The surface covered by this nanobody, on a bacterial phage-related protein, combined hydrophobic strands, a loop rich in charged side chains and the flanks of neighbouring helices. All the structures and binding effects here were computed, and none was measured.

The target sequence was: MGKYIVLYYRDYKGKSEVLNFILKANEPCQAKIFNQIDHLKEYGLSGHNPSLRKLSGTPLWEARILGKDNIRLFCATIDSKVVIFHVFFKKRQKTPSQEISIALIRYKDLVDR

The starting nanobody, numbered sequentially rather than by an antibody scheme, was: QVQLVESGGGLVQAGGSLRLSCAASGFTFSILRWAWYRQAPGKEREWVAAIDVFFGKTRYADSVKGRFTISRDNAKNTVYLQMNSLKPEDTAVYYCNVIQETLSGLEKEYWGQGTQVTVSA

Here is the predicted structure of the unmutated complex.
Amino acid sequence: MGKYIVLYYRDYKGKSEVLNFILKANEPCQAKIFNQIDHLKEYGLSGHNPSLRKLSGTPLWEARILGKDNIRLFCATIDSKVVIFHVFFKKRQKTPSQEISIALIRYKDLVDR
Amino acid sequence: QVQLVESGGGLVQAGGSLRLSCAASGFTFSILRWAWYRQAPGKEREWVAAIDVFFGKTRYADSVKGRFTISRDNAKNTVYLQMNSLKPEDTAVYYCNVIQETLSGLEKEYWGQGTQVTVSA
């Protein structure tokens, strides 16, 4: 077991759209996403990792998954656990604000318990 | 493998109470979330309540809010559904449902066999 617990955000029914996204992705994408999750389990969220960036003005971190897939994870640490709130393919037409909003809504849902 | 055994069902008059239990055994990895579902004759299975393990957050279907309470006992690896102010429309087979982490990042869903709840007018 790594040093950090990494969890997927769960909706009101306890289901994870994040895991569903990962399971529907093709095998190379799945492997890259699980590799990033394994890295999060080992090292957590840290500014020393060039694939991770803190999103200014939010509690969220962005994990970039390298390659032609343009995959992003939005995460935060809550009670010493890393929670993945959102995963998506980044396209030039989409604005990050729409995807950030999804993650922020989910973050607030979890912390306002 | 996780095995789930529900108990506590039965026949009760409208306005009465029942407490359902679901005991899990045989798991080798952490349970992530417990839920209760129900299925009335001729209807689709519907979600009733859930509790996540790591943050303790509870959630309820609108039809049962304020009447049902989900809770768990870590020591007994058991989840409960306290059902108060029961109505005939609550009549259904109630199923325990568990999501368990299996491998790094993967999950598996398990279902119990169900316990019958019958609410008479």

At the outset, the binder's CDR2 laid F54 and F55 against the strands around target L7 and K81, while its K57 and R59 reached target D109. CDR1 and framework residue W47 met the target loop from Y12 to G14, and CDR3 formed salt bridges with target R10 and K41. A script then chose substitutions, building each candidate on the best design so far, which I'll call the parent.

The first candidate combined R33Y in CDR1 with E107D in CDR3, and predicted binding was stronger. The arginine had hydrogen-bonded to the backbone of target K13; tyrosine bonded to that of Y12 and lay along Y12, K13 and G14. The shorter acid kept its salt bridge to target R10, although binder G105 lost a backbone bond to target Y8. A neutral side chain may have suited this basic loop better than arginine, but neither substitution was tested alone. Both were carried forward.

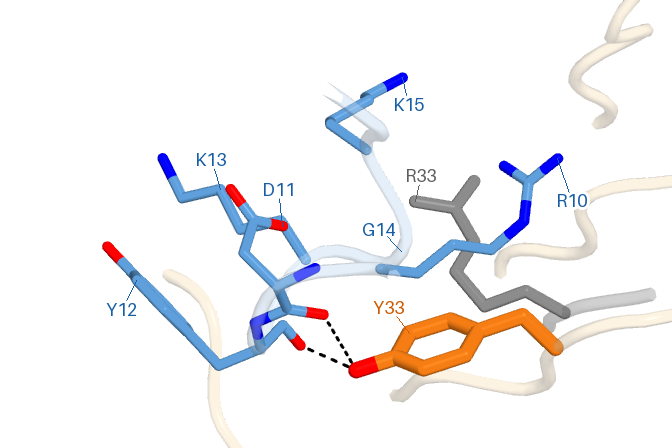
R33Y beside target Y12, K13 and G14, with the old side chain gray, the new one orange and target residues blue. These views use one predicted model apiece and draw its polar contacts as dashes; the discussion ignores those that don't recur across predictions.

Next came L32V and Y33H in CDR1 with the reversal D107E, which left the prediction about the same. Valine settled against target R10, histidine bonded to the backbone of target Y12 and G14, and glutamate kept the R10 salt bridge while leaving target L19. The loop seemed to accept either ring, and the parent stayed.

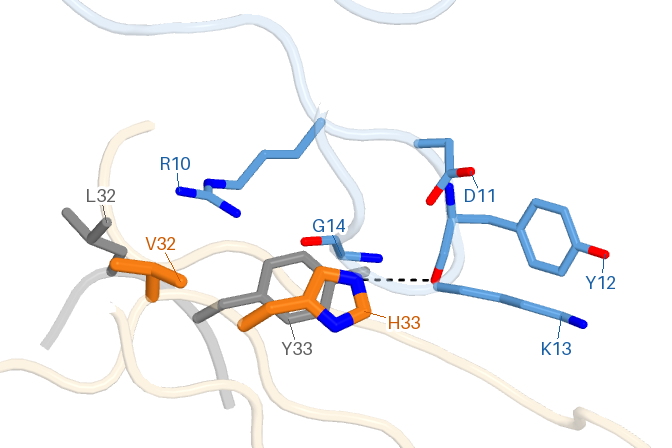
Y33H and L32V beside the target loop from R10 to G14.

In CDR2, F54Y with K57S brought a large predicted loss. Tyrosine kept the phenylalanine's contacts with target I5, L7 and K81. Serine touched target R113 but gave up the lysine's bonds to the backbone of target D109 and D112 and its contact with L110. Binder R59 also ended up near the like charge of target R113. Lost reach, repulsion or a hydroxyl on a greasy patch could each have contributed.

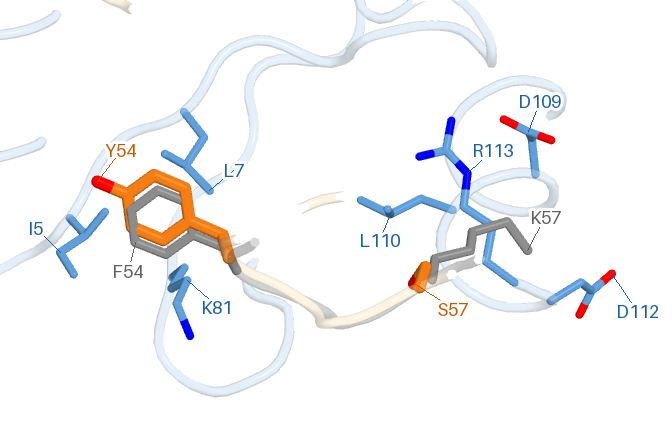
F54Y and K57S with target I5, L7, K81, D109, D112 and R113.

Another CDR2 pair, F54L and R59Y, underperformed in silico. Leucine held on to target L7 but no longer reached I5 or K81. Tyrosine rested against target Y12 as the arginine had, but could not replace its salt bridge to target D109. Each substitution removed something, so the cost may have been shared.

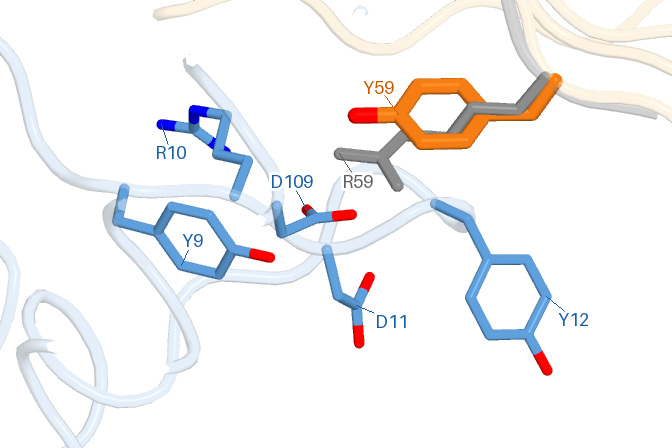
R59Y near target Y12 and D109.

With R59I in CDR2 and E109Y in CDR3, predicted binding was far weaker. In the parent, these positions had formed salt bridges with target D109 and K15, respectively. The candidate could not be placed reliably on the target, so I can only infer that removing both charges mattered.

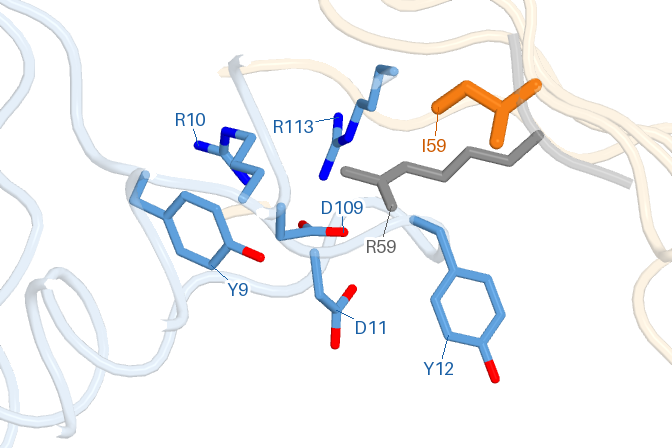
R59I with target Y12, D109 and R113.

The CDR3 substitutions E101Q and L106K gave a predicted gain. The glutamate had no stable partner in the parent, and glutamine only brushed target Y8 and R10. Lysine leaned on target L23 just as leucine had, something its long hydrocarbon stem allows. These contacts did not explain the gain, but the candidate became the parent.

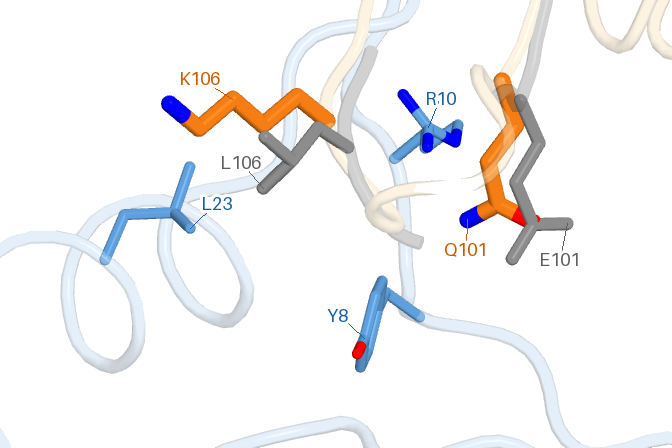
L106K and E101Q with target Y8, R10 and L23.

Pairing L32Y in CDR1 with G105P in CDR3 had a negative predicted effect. Tyrosine pressed on target R10, which leucine had only grazed, and proline met target L23 and F34, where glycine had skimmed L19. Binder Y33 also rearranged its backbone bonds to the target loop. Added contact was evidently not enough; perhaps proline constrained CDR3, or the larger ring disturbed CDR1.

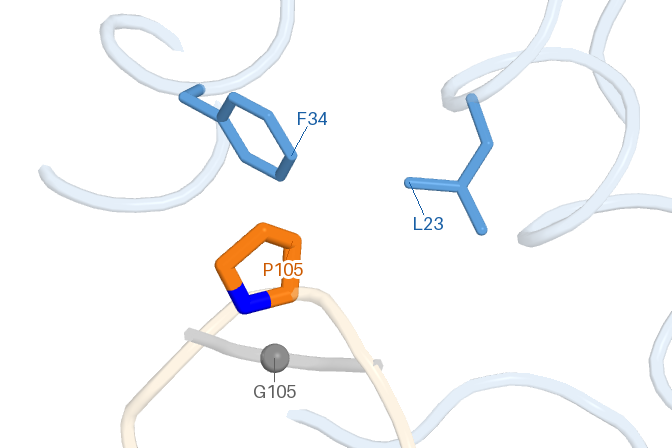
G105P beside target L23 and F34.

A candidate carrying L32F, Y33G and D107N was far inferior by the score. The parent's Y33 had bonded to the backbone of target D11 and Y12, and its D107 had paired with target R10. No trustworthy arrangement emerged for the new complex. Stripping away a ring and a charge together plausibly loosened the hold on that loop, though the phenylalanine may also have played a part.

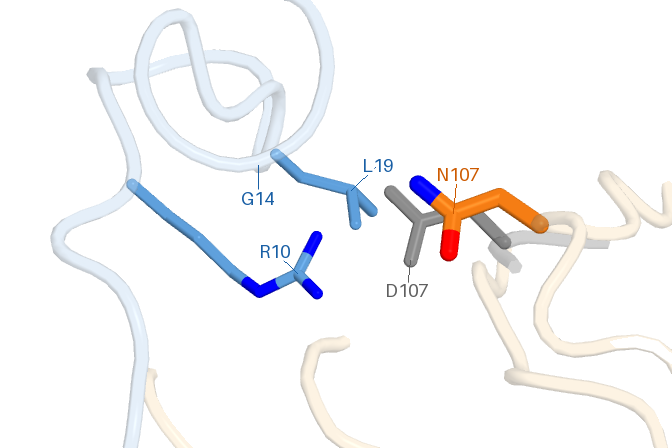
D107N, laid onto the parent's pose, with target R10, G14 and L19.

F54L returned, now with E109K in CDR3, and the predicted loss was large. Leucine touched target K81 and L110 but left I5 and L7. The charge reversal removed the salt bridge to target K15, and the new lysine found no lasting partner. Binder F55 also slipped off target V83, and new bonds from binder Q101 to the target backbone apparently did not compensate.

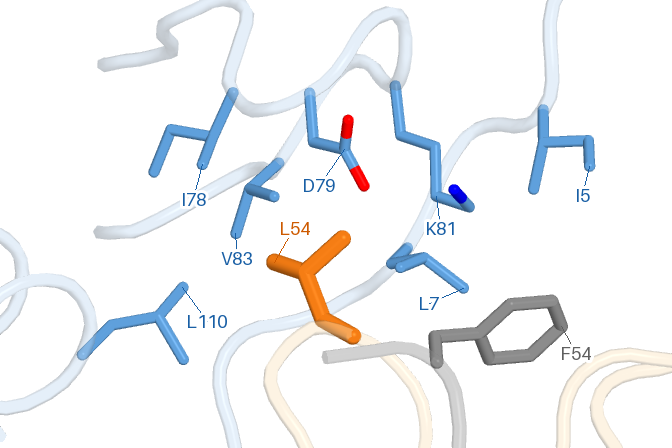
F54L among target I5, L7, K81, V83 and L110.

Then S30L and L32V in CDR1, together with G105N in CDR3, outperformed the parent in silico. Leucine came lightly against target I5 and L7, where serine had made no stable contact, and valine rested on target R10. Where glycine had offered little, asparagine bonded through its backbone to target Y8, lay against F34 and I37, and hydrogen-bonded to D38 and K41. An amide can both donate and accept hydrogen bonds, which suits that acid and base. It was a plausible contributor, though never isolated, and all three substitutions entered the parent.

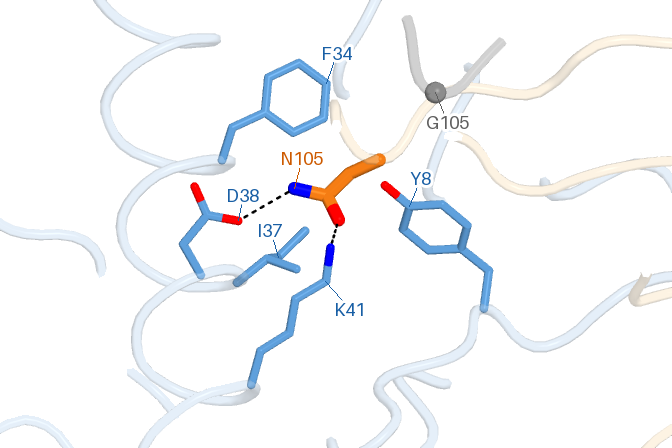
G105N with target Y8, F34, I37, D38 and K41.

Nearby in CDR3, L103E and S104T made no appreciable predicted difference. Position 103 exchanged contact with target M1 for a backbone bond to target K41, while threonine, like serine, only grazed target F34. It looked like an even trade, and neither was kept.

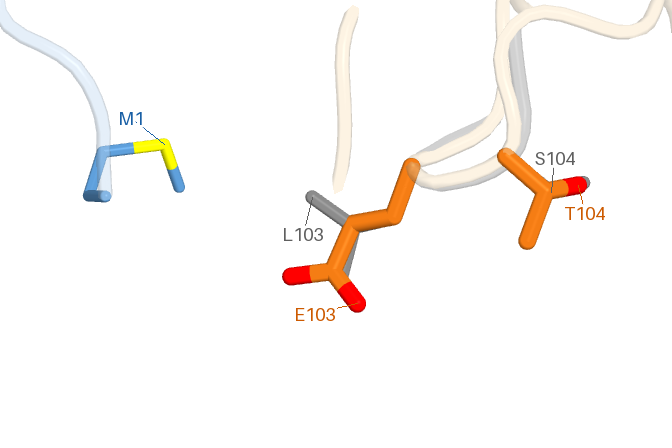
L103E and S104T near target M1.

T102L with S104T scored about level with the parent. Leucine lost the old threonine's faint contact with target K41, and position 104 still only skimmed target F34. Both side chains seemed peripheral, and the parent stood.

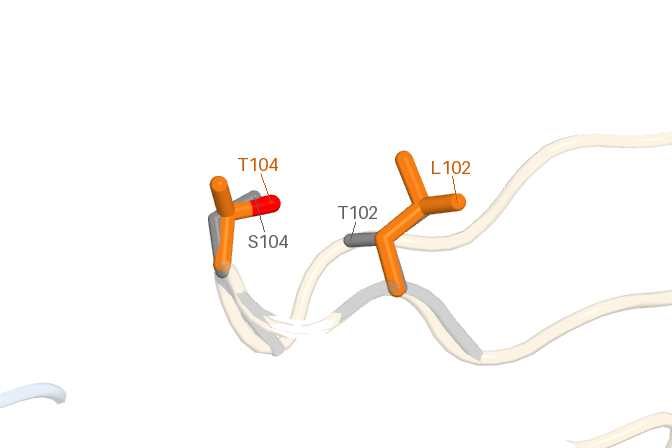
S104T and T102L, with no target residue close enough to draw.

For the consecutive substitutions L103P, S104H and N105Q, the predicted effect was roughly neutral. Proline left target M1, and glutamine lost the asparagine's hydrogen bonds, merely brushing target L19, L23 and F34. Histidine, however, settled against target F34 and D38 and bonded to D38. One position may have taken over part of its neighbour's job on the helix. The parent was retained.

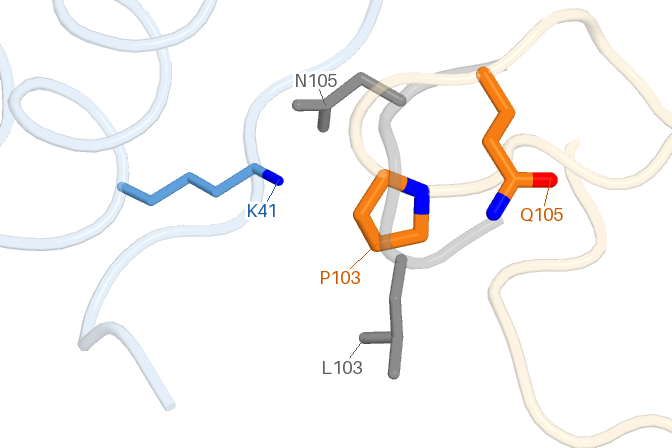
N105Q and L103P near target K41, with the old binder laid onto the new pose.

Combining L30S and Y33N in CDR1 with L103P left predicted binding essentially unchanged. Serine gave up the light touch on target I5 and L7. Asparagine kept contact with target G14 but lost the tyrosine's backbone bonds, while proline swapped target M1 for a backbone bond to K41. The parent stayed, but the result suggested that a ring at binder position 33 was less important than its contacts implied.

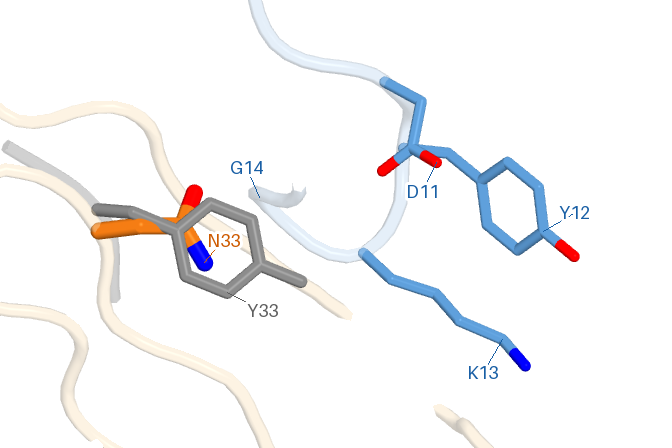
Y33N beside target D11, Y12, K13 and G14.

V32I in CDR1 and I99F in CDR3 proved inferior by the score. Isoleucine met target R10 as valine had, and phenylalanine kept contact with target G14 while adding K15. No lost contact accounted for the result, although extra bulk may have fitted poorly against the loop.

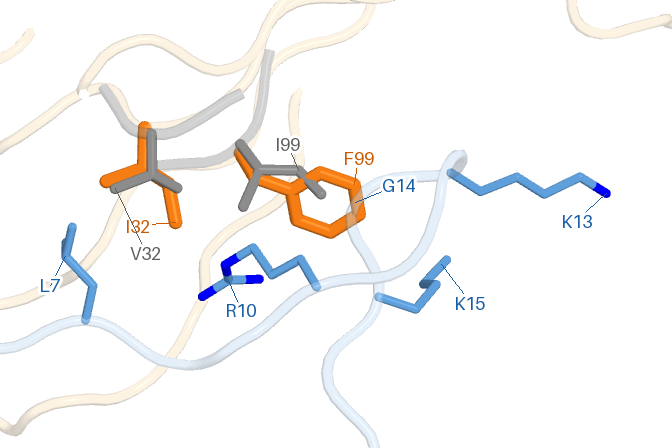
I99F and V32I with target R10, G14 and K15.

When T102L and L103E were tried together, the prediction showed neither a clear gain nor a clear loss. As before, leucine at 102 found no stable partner, and glutamate traded target M1 for a backbone bond to target K41. This stretch of CDR3 again appeared tolerant, and the parent remained.

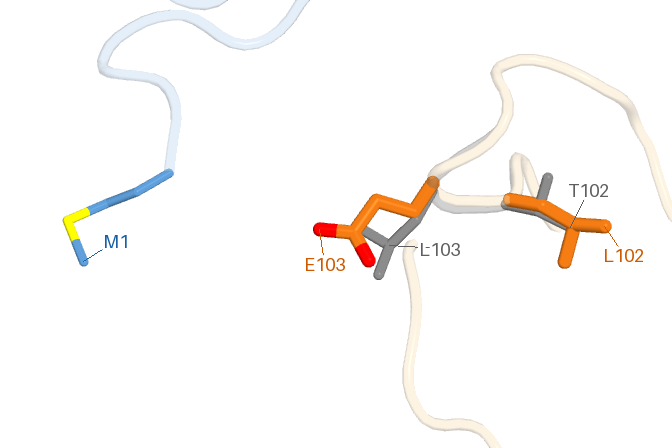
L103E and T102L near target M1.

The best design overall was therefore the tenth candidate, carrying S30L, L32V, R33Y, E101Q, G105N, L106K and E107D. Its predicted binding was far stronger than that of the start, and its interface was modelled with confidence.

Its sequence was: QVQLVESGGGLVQAGGSLRLSCAASGFTFLIVYWAWYRQAPGKEREWVAAIDVFFGKTRYADSVKGRFTISRDNAKNTVYLQMNSLKPEDTAVYYCNVIQQTLSNKDKEYWGQGTQVTVSA

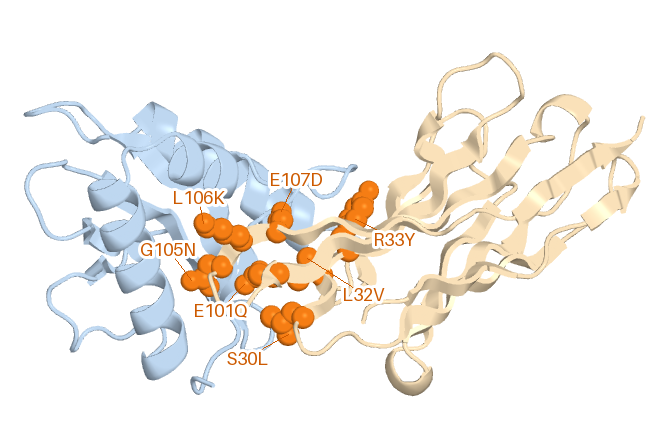
The whole final complex, with the target pale blue, the binder pale orange and side chains that differ from the start as orange spheres.

So what did this target want from a binder? The predictions favored phenylalanines at binder positions 54 and 55 over the hydrophobic strands, with K57 reaching the backbone of target D109. They favored complementary charges as well: binder R59 for target D109, an acid at 107 for target R10, and binder E109 for target K15. Along the target loop, the best design placed valine at 32, isoleucine at 99, W47 and tyrosine at 33, where histidine and asparagine were also tolerated. Against the helix bearing target F34 and D38, the predictions favored a hydrogen-bonding side chain, N105 or perhaps H104, while binder positions 102 to 104 accepted variety.

Because substitutions always came in groups, the warnings applied to combinations. The predictions disfavored those that replaced binder F54, shortened K57, removed the charges at 59, 107 or 109, put glycine at 33 or proline at 105, or placed aromatic bulk at 32 or 99.